Side-Chain Swaps in a Minibinder Against a Luciferase-Like Monooxygenase

The target was a luciferase-like monooxygenase from Actinomycetes.

Target sequence: MRLGVVVMQTRPWRQLAADFRLVEELGYDAAYVYDHLTHPTAAGGWLGDGFTTLAAAAGVTERIELGPLVASGALHSPVALARLAATVQDVSGGRLVLGLGAGAPGCALADRDETVTGGQLSARLVDVVEGLAAVWGGATEWRGRATGFSGVETTPLPPGVERPFLLLAAHGPKALALTARHADGWNTYGGPGSTVLAPEEFWGAVRDQSRRLEDACGAEGRDPASMRHSLLLGFGSVRPTASVEAYRDAIGRAEELGFDELVVYGPFAEPGDHFHSEVDVHAEVLTAGR

Starting binder sequence: MIKVIVELEYENGKVDELVAELSPYLAAMSFKDIAKMLVFEWKVDYDIDDYAIARVRFFDYESGKLLADYTIEELNEDN

In silico complex, binder last:
């Protein structure tokens, strides 16, 4: 089981740099950041940019994978995103995990004067993912449903740099089909409504999401074992970092459901915060066995 | 943790219930904001036209008392 950790970029760089070094030192396989314009957990406070933070984090780490979990398709276009991702991939020495999703409540279009439907957001995600595949394939022009590009004459990657690992957060039929066709990995938080569910109902929702992914893979002719299966926990009622026992139970349940990666929130919140955890809980799980 | 039943009424008249345990973080949000979050998640993540949410209700798990009741129009009024 791979273990990933969310490092929310809510602190000035000097403190945040130490947070990235700590999670690498603890033995985490990946450190993830938000890619949000705004978020309730940062209300009244600072929230740094995802990709520029990851570029800086690459400079203070040596081994740990780095990525957004996730970048919003609503905030990005294929060529610009490809350049951001290729730059972080290069700066990190090949450690970028490019997490993409359709958007999050309350933030997807915060900096735009428009109203969009859920179908339009899904279509934007499709365009971004398929446009990225076109860019990585060397296309100089491409047309999607809502976006496109032409006259792209620069190479998609620096010499000797491979395209990043593509991780898609997906829960509905369109996004799951897109994942089956294009992704190196799949991420879920449990799906719509899961964050309010009681713990056993939550695990039921996670099982249902895994079945939906398997069905989408079957429909697309994709072996589901050919991709990473990633589960994000800790936002709702199931809090893996509440104790060593809780963390080990969550690992066991995720493994039983066929997940390859479990992602938790880092030990950086103050006592009394929902996201609070003791560093020693993380250290014991990462050192003594997972 | 606050234990509630969240009732989702769809435009087609079907009703689903969620057995919820609201974390301290979510319990600090208003029921209206939780309802807005759920409507957005159903809209974006399921992309299922037949189950567009028309109404969200919250009930106390133990007593069954109605705590909050929102139509989709009420949720859209805050722009």
């Amino acid at each position: 089981m791979r273990l990933g950790v969310v490092v929310m970029q809510t602190r000035p760089w000097r403190q945040l740099a130490a947070d990235f070094r700590l999670v690498e030192e603890l033995g985490y396989d990946a450190a993830y950041v938000y890619d949000h314009l705004t978020h309730p957990t940062a209300a009244g406070g600072w929230l740094g940019d995802g990709f520029t933070t990851l570029a800086a984090a690459a400079g203070v780490t040596e081994r740990i994978e780095l990525g957004p979990l996730v970048a919003s398709g609503a905030l990005h276009s294929p060529v610009a995103l490809a350049r951001l991702a290729a730059t972080v991939q290069d700066v990190s020495g090949g450690r970028l995990v490019l997490g993409l999703g359709a958007g999050a409540p309350g933030c997807a279009l915060a900096d735009r004067d428009e109203t969009v439907t859920g179908g339009q957001l899904s279509a934007r995600l499709v365009d971004v993912v398929e446009g990225l595949a076109a860019v990585w394939g060397g296309a100089t022009e491409w047309r999607g449903r809502a976006t496109g590009f032409s006259g792209v004459e620069t190479t998609p990657l620096p010499p000797g740099v491979e395209r990043p690992f593509l991780l898609l957060a997906a829960h509905g039929p369109k996004a799951l089909a897109l994942t089956a066709r294009h992704a190196d990995g799949w991420n879920t938080y449990g799906g719509p409504g899961s964050t309010v569910l009681a713990p056993e109902e939550f695990w039921g929702a996670v099982r249902d999401q895994s079945r939906r992914l398997e069905d989408a893979c079957g429909a697309e002719g994709r072996d589901p074992a050919s991709m990473r299966h990633s589960l994000l926990l800790g936002f709702g009622s199931v809090r893996p970092t509440a104790s060593v026992e809780a963390y080990r139970d969550a690992i066991g349940r995720a493994e039983e459901l066929g997940f390859d990666e479990l992602v938790v929130y880092g030990p950086f919140a103050e006592p009394g915060d929902h996201f609070h955890s003791e560093v020693d809980v993380h250290a014991e799980v990462l050192t003594a066995g997972r | 943790m606050i234990k509630v039943i969240v009732e989702l009424e769809y435009e087609n008249g079907k009703v689903d219930e969620l057995v919820a345990e609201l974390s301290p973080y979510l319990a600090a949000m208003s029921f209206k904001d939780i309802a807005k979050m759920l409507v957005f998640e159903w809209k974006v993540d399921y992309d299922i036209d037949d189950y567009a949410i028309a109404r969200v209700r919250f009930f106390d798990y133990e007593s069954g008392k109605l705590l909050a009741d929102y139509t989709i129009e009420e949720l859209n009024e805050d722009n």

All structures and outcomes described here came from computational prediction of the complex and its interface, and none was measured.

The first variant combined E21R and D47G in the binder. E21, on the second strand, had formed a backbone hydrogen bond with target V196 and rested against A198, while D47, in a loop, had made a salt bridge with target K174. Following these swaps, predicted binding was reduced, and the starting design remained the baseline. The variant could not be placed reliably on the target. Losing the salt bridge may have contributed, but the two swaps were not tested separately.

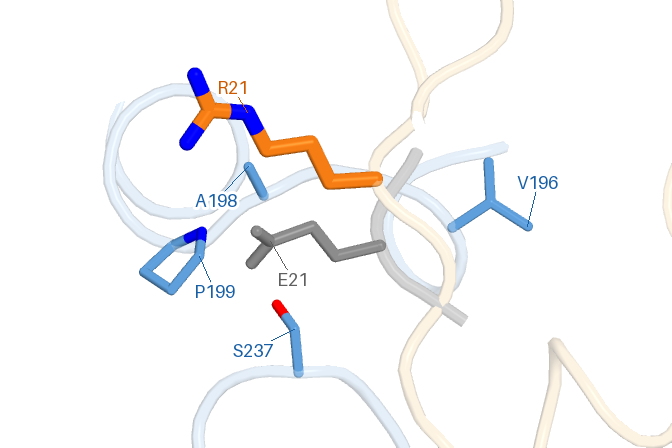
E21R is shown with target V196, A198, P199 and S237, with the old side chain in gray, the new one in orange and the target's residues in blue. Only one of the repeated predictions is pictured each time, with dashes for its possible hydrogen bonds; the text counts only contacts that most of the models share.

The swap A52D changed a binder loop residue that had no consistent contact with the target. In terms of predicted binding, it left the binder on par with the baseline, and it was not kept. The aspartate did not engage the target either, so its charge probably had little to act on.

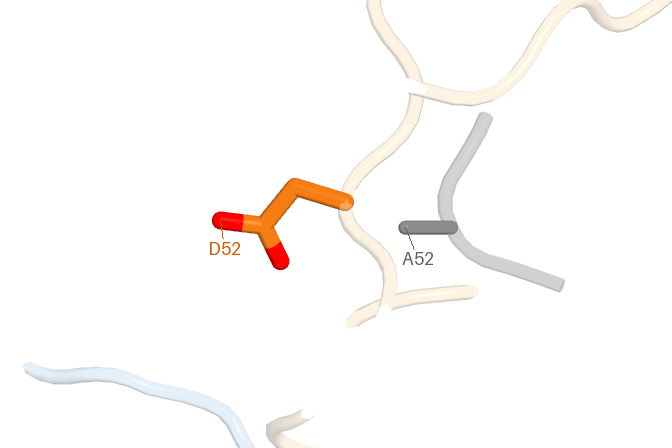
A52D is shown, with no target residue close enough to be drawn.

The next variant paired V19D with W42Y. Binder V19, on the second strand, had shared a backbone hydrogen bond with target A198 and touched E201. W42, on the second helix, had lain against target P192 and G193. Predicted binding was flat, and the baseline stood. D19 kept the backbone bond but brought a negative charge near that of E201. Y42 touched only P192, while binder L38 reached target V196 and binder Y46 reached target H171 and Q209. A cost at one position may have cancelled a gain at the other.

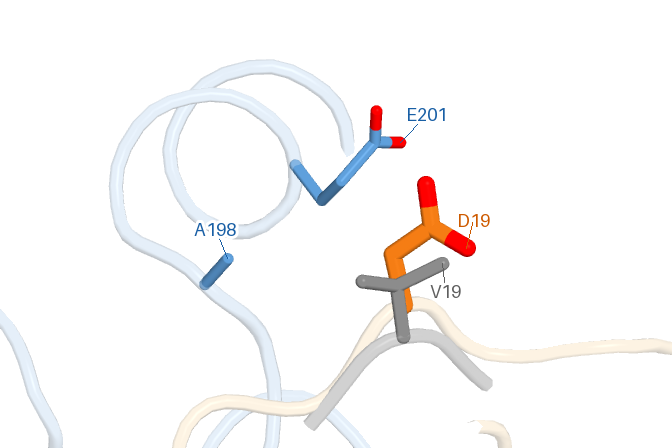
V19D is shown with target A198 and E201.

W42F altered the same tryptophan beside target P192 and G193, this time alone. In this variant, predicted recognition of the target was improved, and it became the baseline. The phenylalanine kept the contact with P192 and gave up G193, while binder L38 gained target V196 and binder Y46 gained target R212. Aromatic rings stack well on proline, and the smaller ring may have done so while letting its neighbors settle closer.

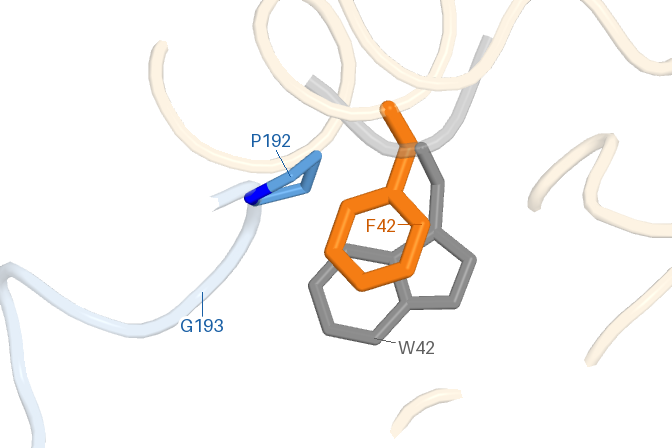
W42F is shown with target P192 and G193.

V19D was then made by itself, replacing the valine that bonded through its backbone to target A198 and touched E201. Following this swap, predicted binding was reduced, so V19 stayed. The backbone bond survived, but the aspartate again sat near E201, and binder V44 lost touch with target L121. Repulsion between the carboxylates was the likely cause, which suggested that W42Y had masked a similar penalty earlier.

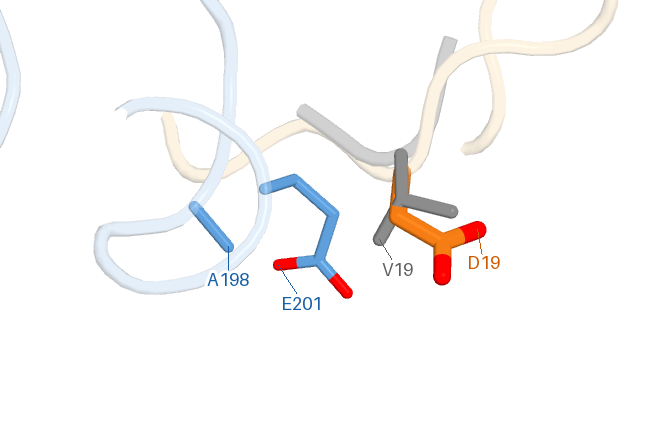
V19D is shown with target A198 and E201.

Another variant joined L18N and D47Y. Binder L18, on the second strand, had leaned on target L197. In this baseline, D47 had touched target G172 and K174 and formed hydrogen bonds to the backbone of K174 and A175. The pair was predicted to make the binder far inferior to the baseline and was discarded. No dependable bound arrangement emerged. Asparagine is a poor partner for leucine, and tyrosine cannot reproduce a compact carboxylate's bonding, so either swap could have been responsible.

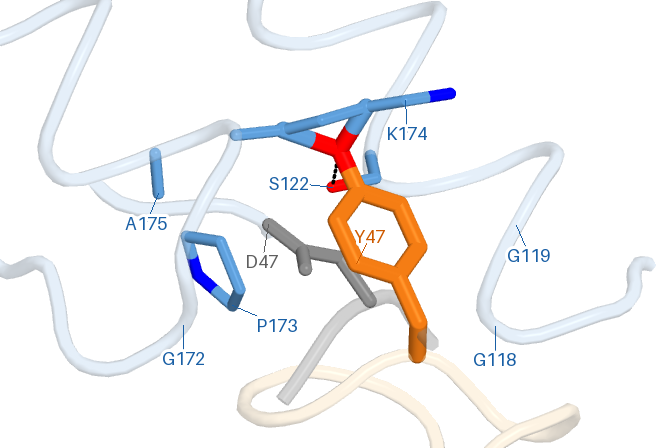
D47Y is shown with target G118, G119, S122, G172, P173, K174 and A175.

Y25F removed the hydroxyl from a tyrosine on the binder's first helix, which had nestled against target P40, F235 and H274. Predicted binding was essentially level with the baseline, and the tyrosine was retained. F25 preserved those contacts and also touched target T41. The ring, rather than its hydroxyl, appeared to be what this largely nonpolar patch used.

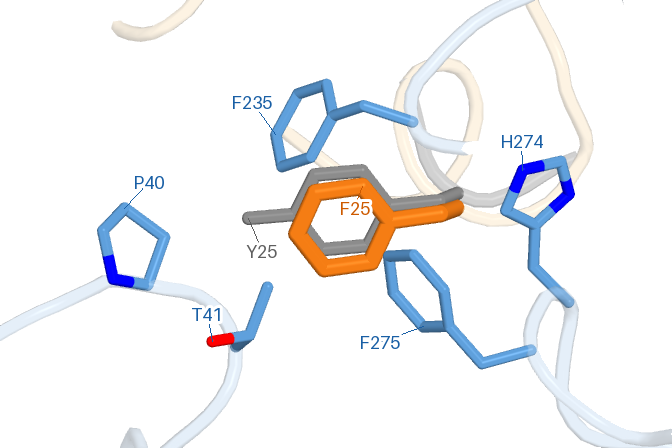
Y25F is shown with target P40, T41, F235, H274 and F275.

M1T and A20W were made together. The binder's N-terminal methionine had touched target S237, and A20, on the second strand, had sat against target V196. In this variant, predicted recognition was far poorer than in the baseline, and neither swap was kept. The binder's position on the target was uncertain. A tryptophan may have been too bulky for a site so close to the paired backbones, although a cost from M1T could not be excluded.

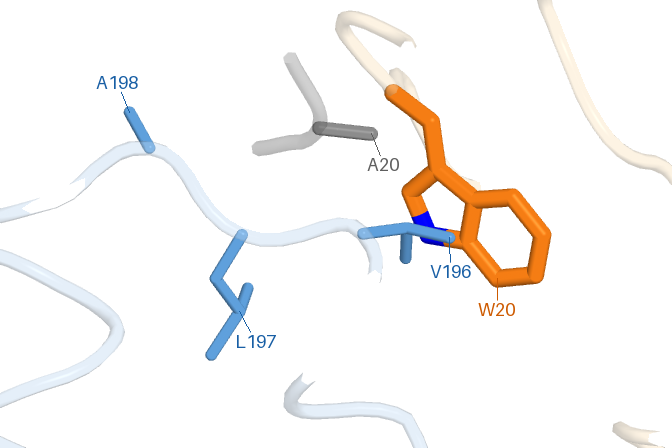
A20W is shown with target V196, L197 and A198.

The next pair was V19R and D50E. Binder V19 still bonded to the backbone of target A198 and touched E201, whereas D50 lay in a loop with no regular partner on the target. Following these swaps, predicted binding was enhanced, and both entered the baseline. R19 kept the backbone bond and added a salt bridge to E201, though binder V44 lost its contact with target A102. E50 stayed clear of the target. The swaps were not separated, but charge pairing was the likelier explanation, given the penalty seen with aspartate at position 19.

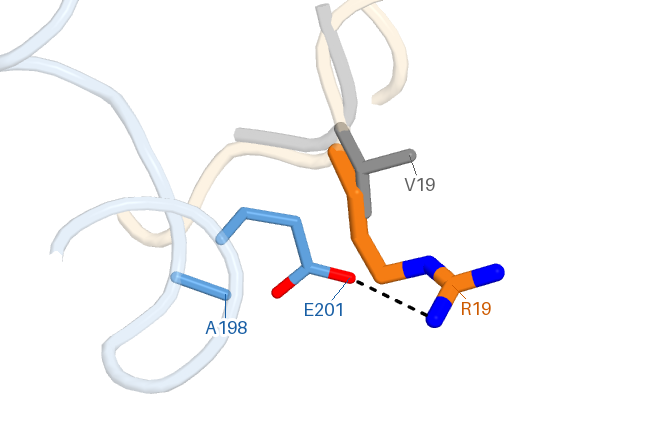
V19R is shown with target A198 and E201.

L18I and R19P changed adjacent residues of the binder's second strand. L18 had touched target L197, and R19 had supplied the backbone bond to target A198 and the salt bridge to E201. These swaps were predicted to make the binder inferior to the baseline, which was retained. I18 still met L197, but P19 only grazed target V196, L197 and A198. Binder F40 gained target G103 and L121, while binder L38 lost target V196. Proline has neither a backbone NH nor a charge, so it probably accounted for much of the decline.

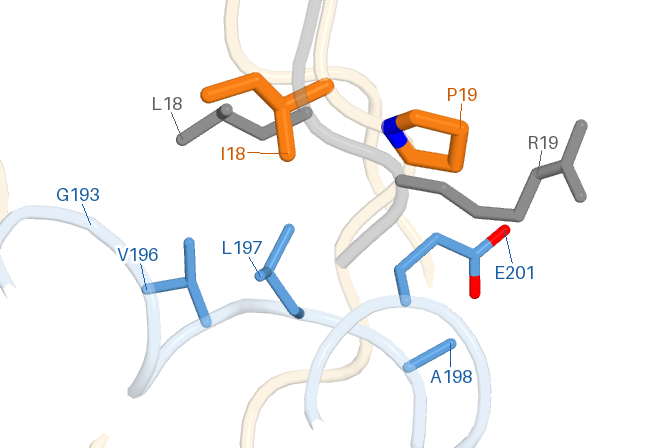
R19P and L18I are shown with target G193, V196, L197, A198 and E201.

A further variant carried Y25W and F42E. Binder Y25 had contacted target P40, T41, F235 and H274, and F42 had covered target P192. Predicted binding fell far below the baseline, and both swaps were dropped. W25 touched H274 and formed a hydrogen bond to the backbone of F235, but left P40 and T41. E42 scarcely reached P192, and binder K43 and I48 lost target G118 and P173, respectively. Trading a ring for a charge beside the proline was plausibly costly, but the larger ring at position 25 may also have fitted badly.

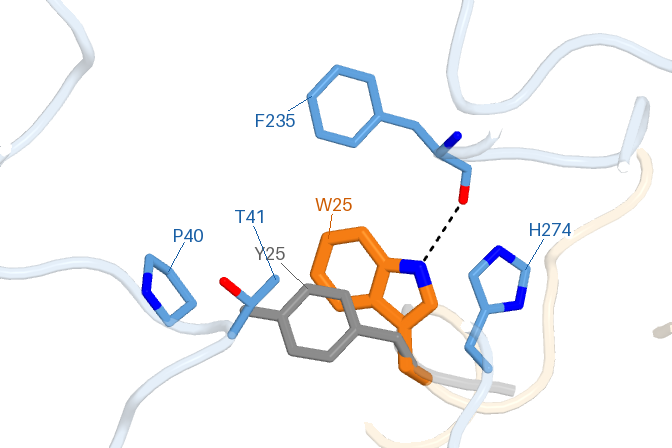
Y25W is shown with target P40, T41, F235 and H274.

L26Y was combined with K43A. L26, on the binder's first helix, had touched target V196, and K43, on the second, had lain against target G118. In this variant, predicted recognition was improved, and it became the baseline. Y26 kept V196 and added both packing and a hydrogen bond with target T195, while A43 only brushed target G118 and G119. Binder F40 gained target G103 and L121, binder D47 gained target S122, and binder L38 lost target V196. Tyrosine may have suited the mixed polar and nonpolar surface, and alanine may have relieved crowding, but their shares could not be separated.

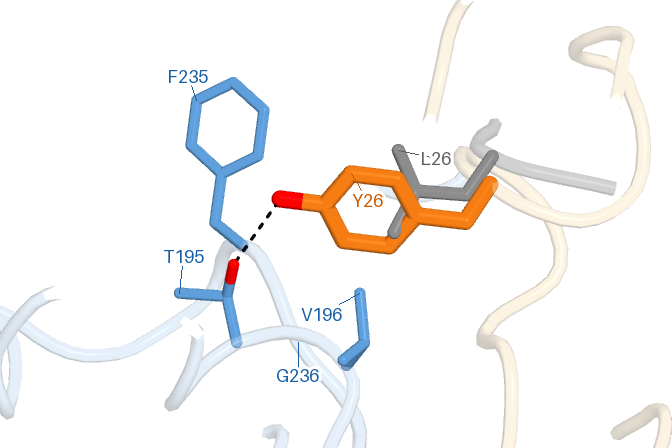
L26Y is shown with target T195, V196, F235 and G236.

R19D reversed the charge of the binder residue that paired with target E201 and bonded to the backbone of A198. Following this swap, predicted binding was reduced, and the arginine stayed. D19 held the backbone bond but replaced the salt bridge with a close approach of two negative charges. Binder D45 gained target H171, and binder D47 lost a hydrogen bond with target K174. The result supported the inference that position 19 responded to the charge of E201.

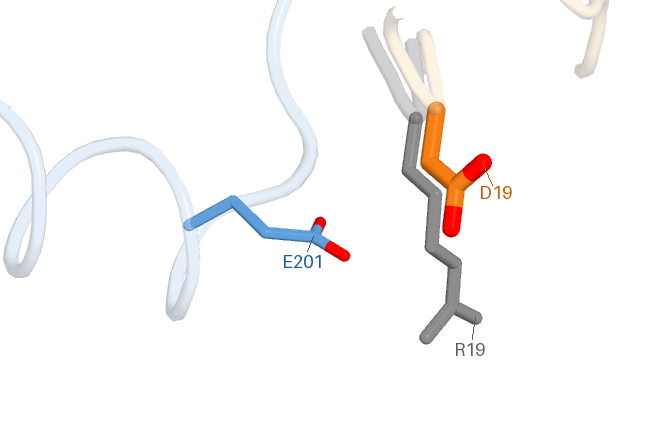
R19D is shown with target E201.

K14E and N76K lay on the binder's second strand and third helix, where neither original residue had a persistent target contact. The pair was predicted to make the binder inferior to the baseline and was not adopted. The new residues also stayed away from the target. Binder D47 lost its contact with target S122 and a hydrogen bond with K174, while binder P24 and D45 gained target H274 and H171, respectively. The contacts did not explain how these remote swaps acted.

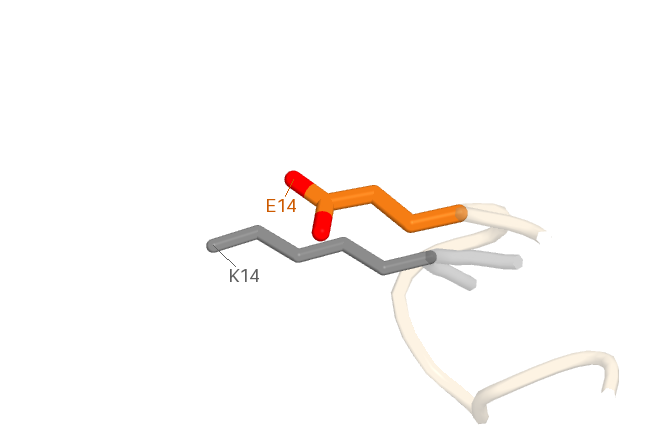
K14E is shown, with no target residue close enough to be drawn.

L38Q replaced a leucine on the binder's second helix that only skimmed target G193. Predicted binding dropped far below the baseline, so the leucine remained. Q38 lightly touched target G193 and V196, binder L18 and F42 gained G193, and binder D47 exchanged a hydrogen bond with target K174 for packing contact. These modest shifts did not account for so large a decline. The leucine may have supported the binder's own nonpolar packing.

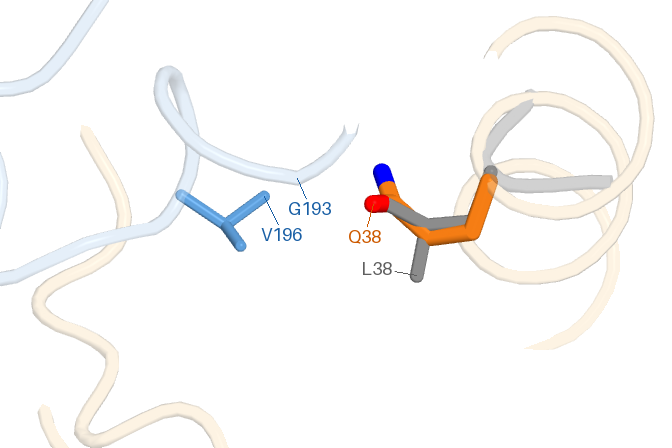
L38Q is shown with target G193 and V196.

Y46R changed a tyrosine on the binder's second helix that had contacted target H171, G172, P192 and R212 and formed a hydrogen bond to Q209. In this variant, predicted recognition was far poorer than in the baseline, and the swap was rejected. R46 retained only P192. Binder V44 lost target L121 and binder D47 lost target S122, although binder D45 gained target H171. A flexible arginine probably could not fill the ring's place, and target R212 may have repelled it.

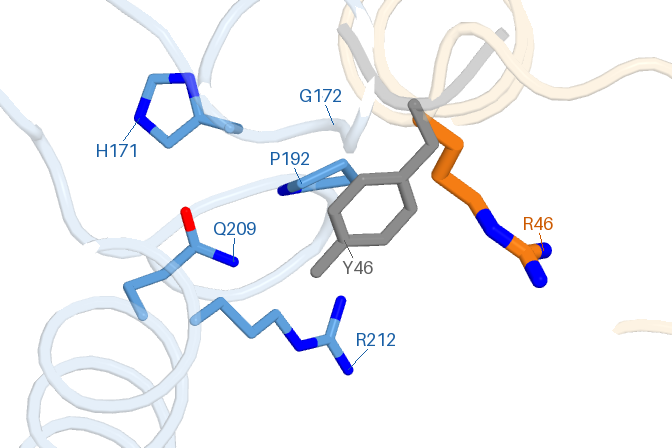
Y46R is shown with target H171, G172, P192, Q209 and R212.

The best design was therefore the baseline carrying V19R, L26Y, W42F, K43A and D50E. It was predicted to bind far better than the starting design, and its interface was modelled with confidence.

Final binder sequence: MIKVIVELEYENGKVDELRAELSPYYAAMSFKDIAKMLVFEFAVDYDIDEYAIARVRFFDYESGKLLADYTIEELNEDN

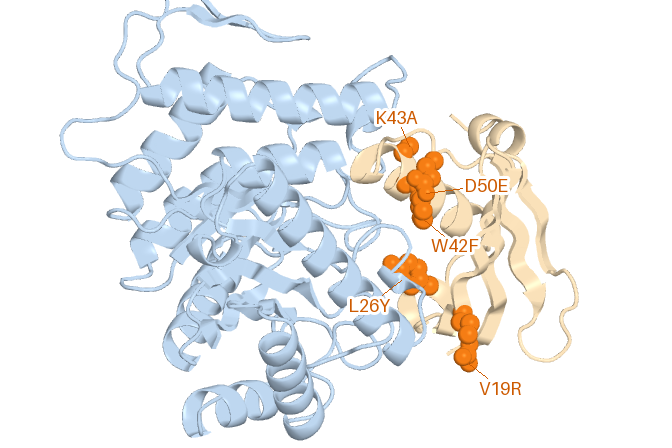
The whole final complex is shown with the target in pale blue, the binder in pale orange and the side chains that differ from the start as orange spheres.

For this target, the predictions favored a binder strand paired with target V196 and A198 through the backbones of residues 21 and 19. Along it, the best design had a nonpolar residue at 18 against target L197, a small one at 20, and a positive one at 19 facing target E201. On the first helix, tyrosine or phenylalanine at 25 suited the patch around target F235 and H274, and tyrosine at 26 reached target T195, a gain seen only together with alanine at 43.

On the second helix, the predictions favored leucine at 38, phenylalanine at 42 over target P192, and tyrosine at 46 beside target Q209 and R212. The next residue, D47, engaged target S122 and K174. Binder F40, E41, V44 and D45 also carried the interface but were never varied. The clearest swaps to avoid were aspartate at 19, glutamine at 38 and arginine at 46. Proline at 19, tryptophan at 20 or 25, glutamate at 42 and replacement of D47 were also disfavored, though only in combination with other swaps.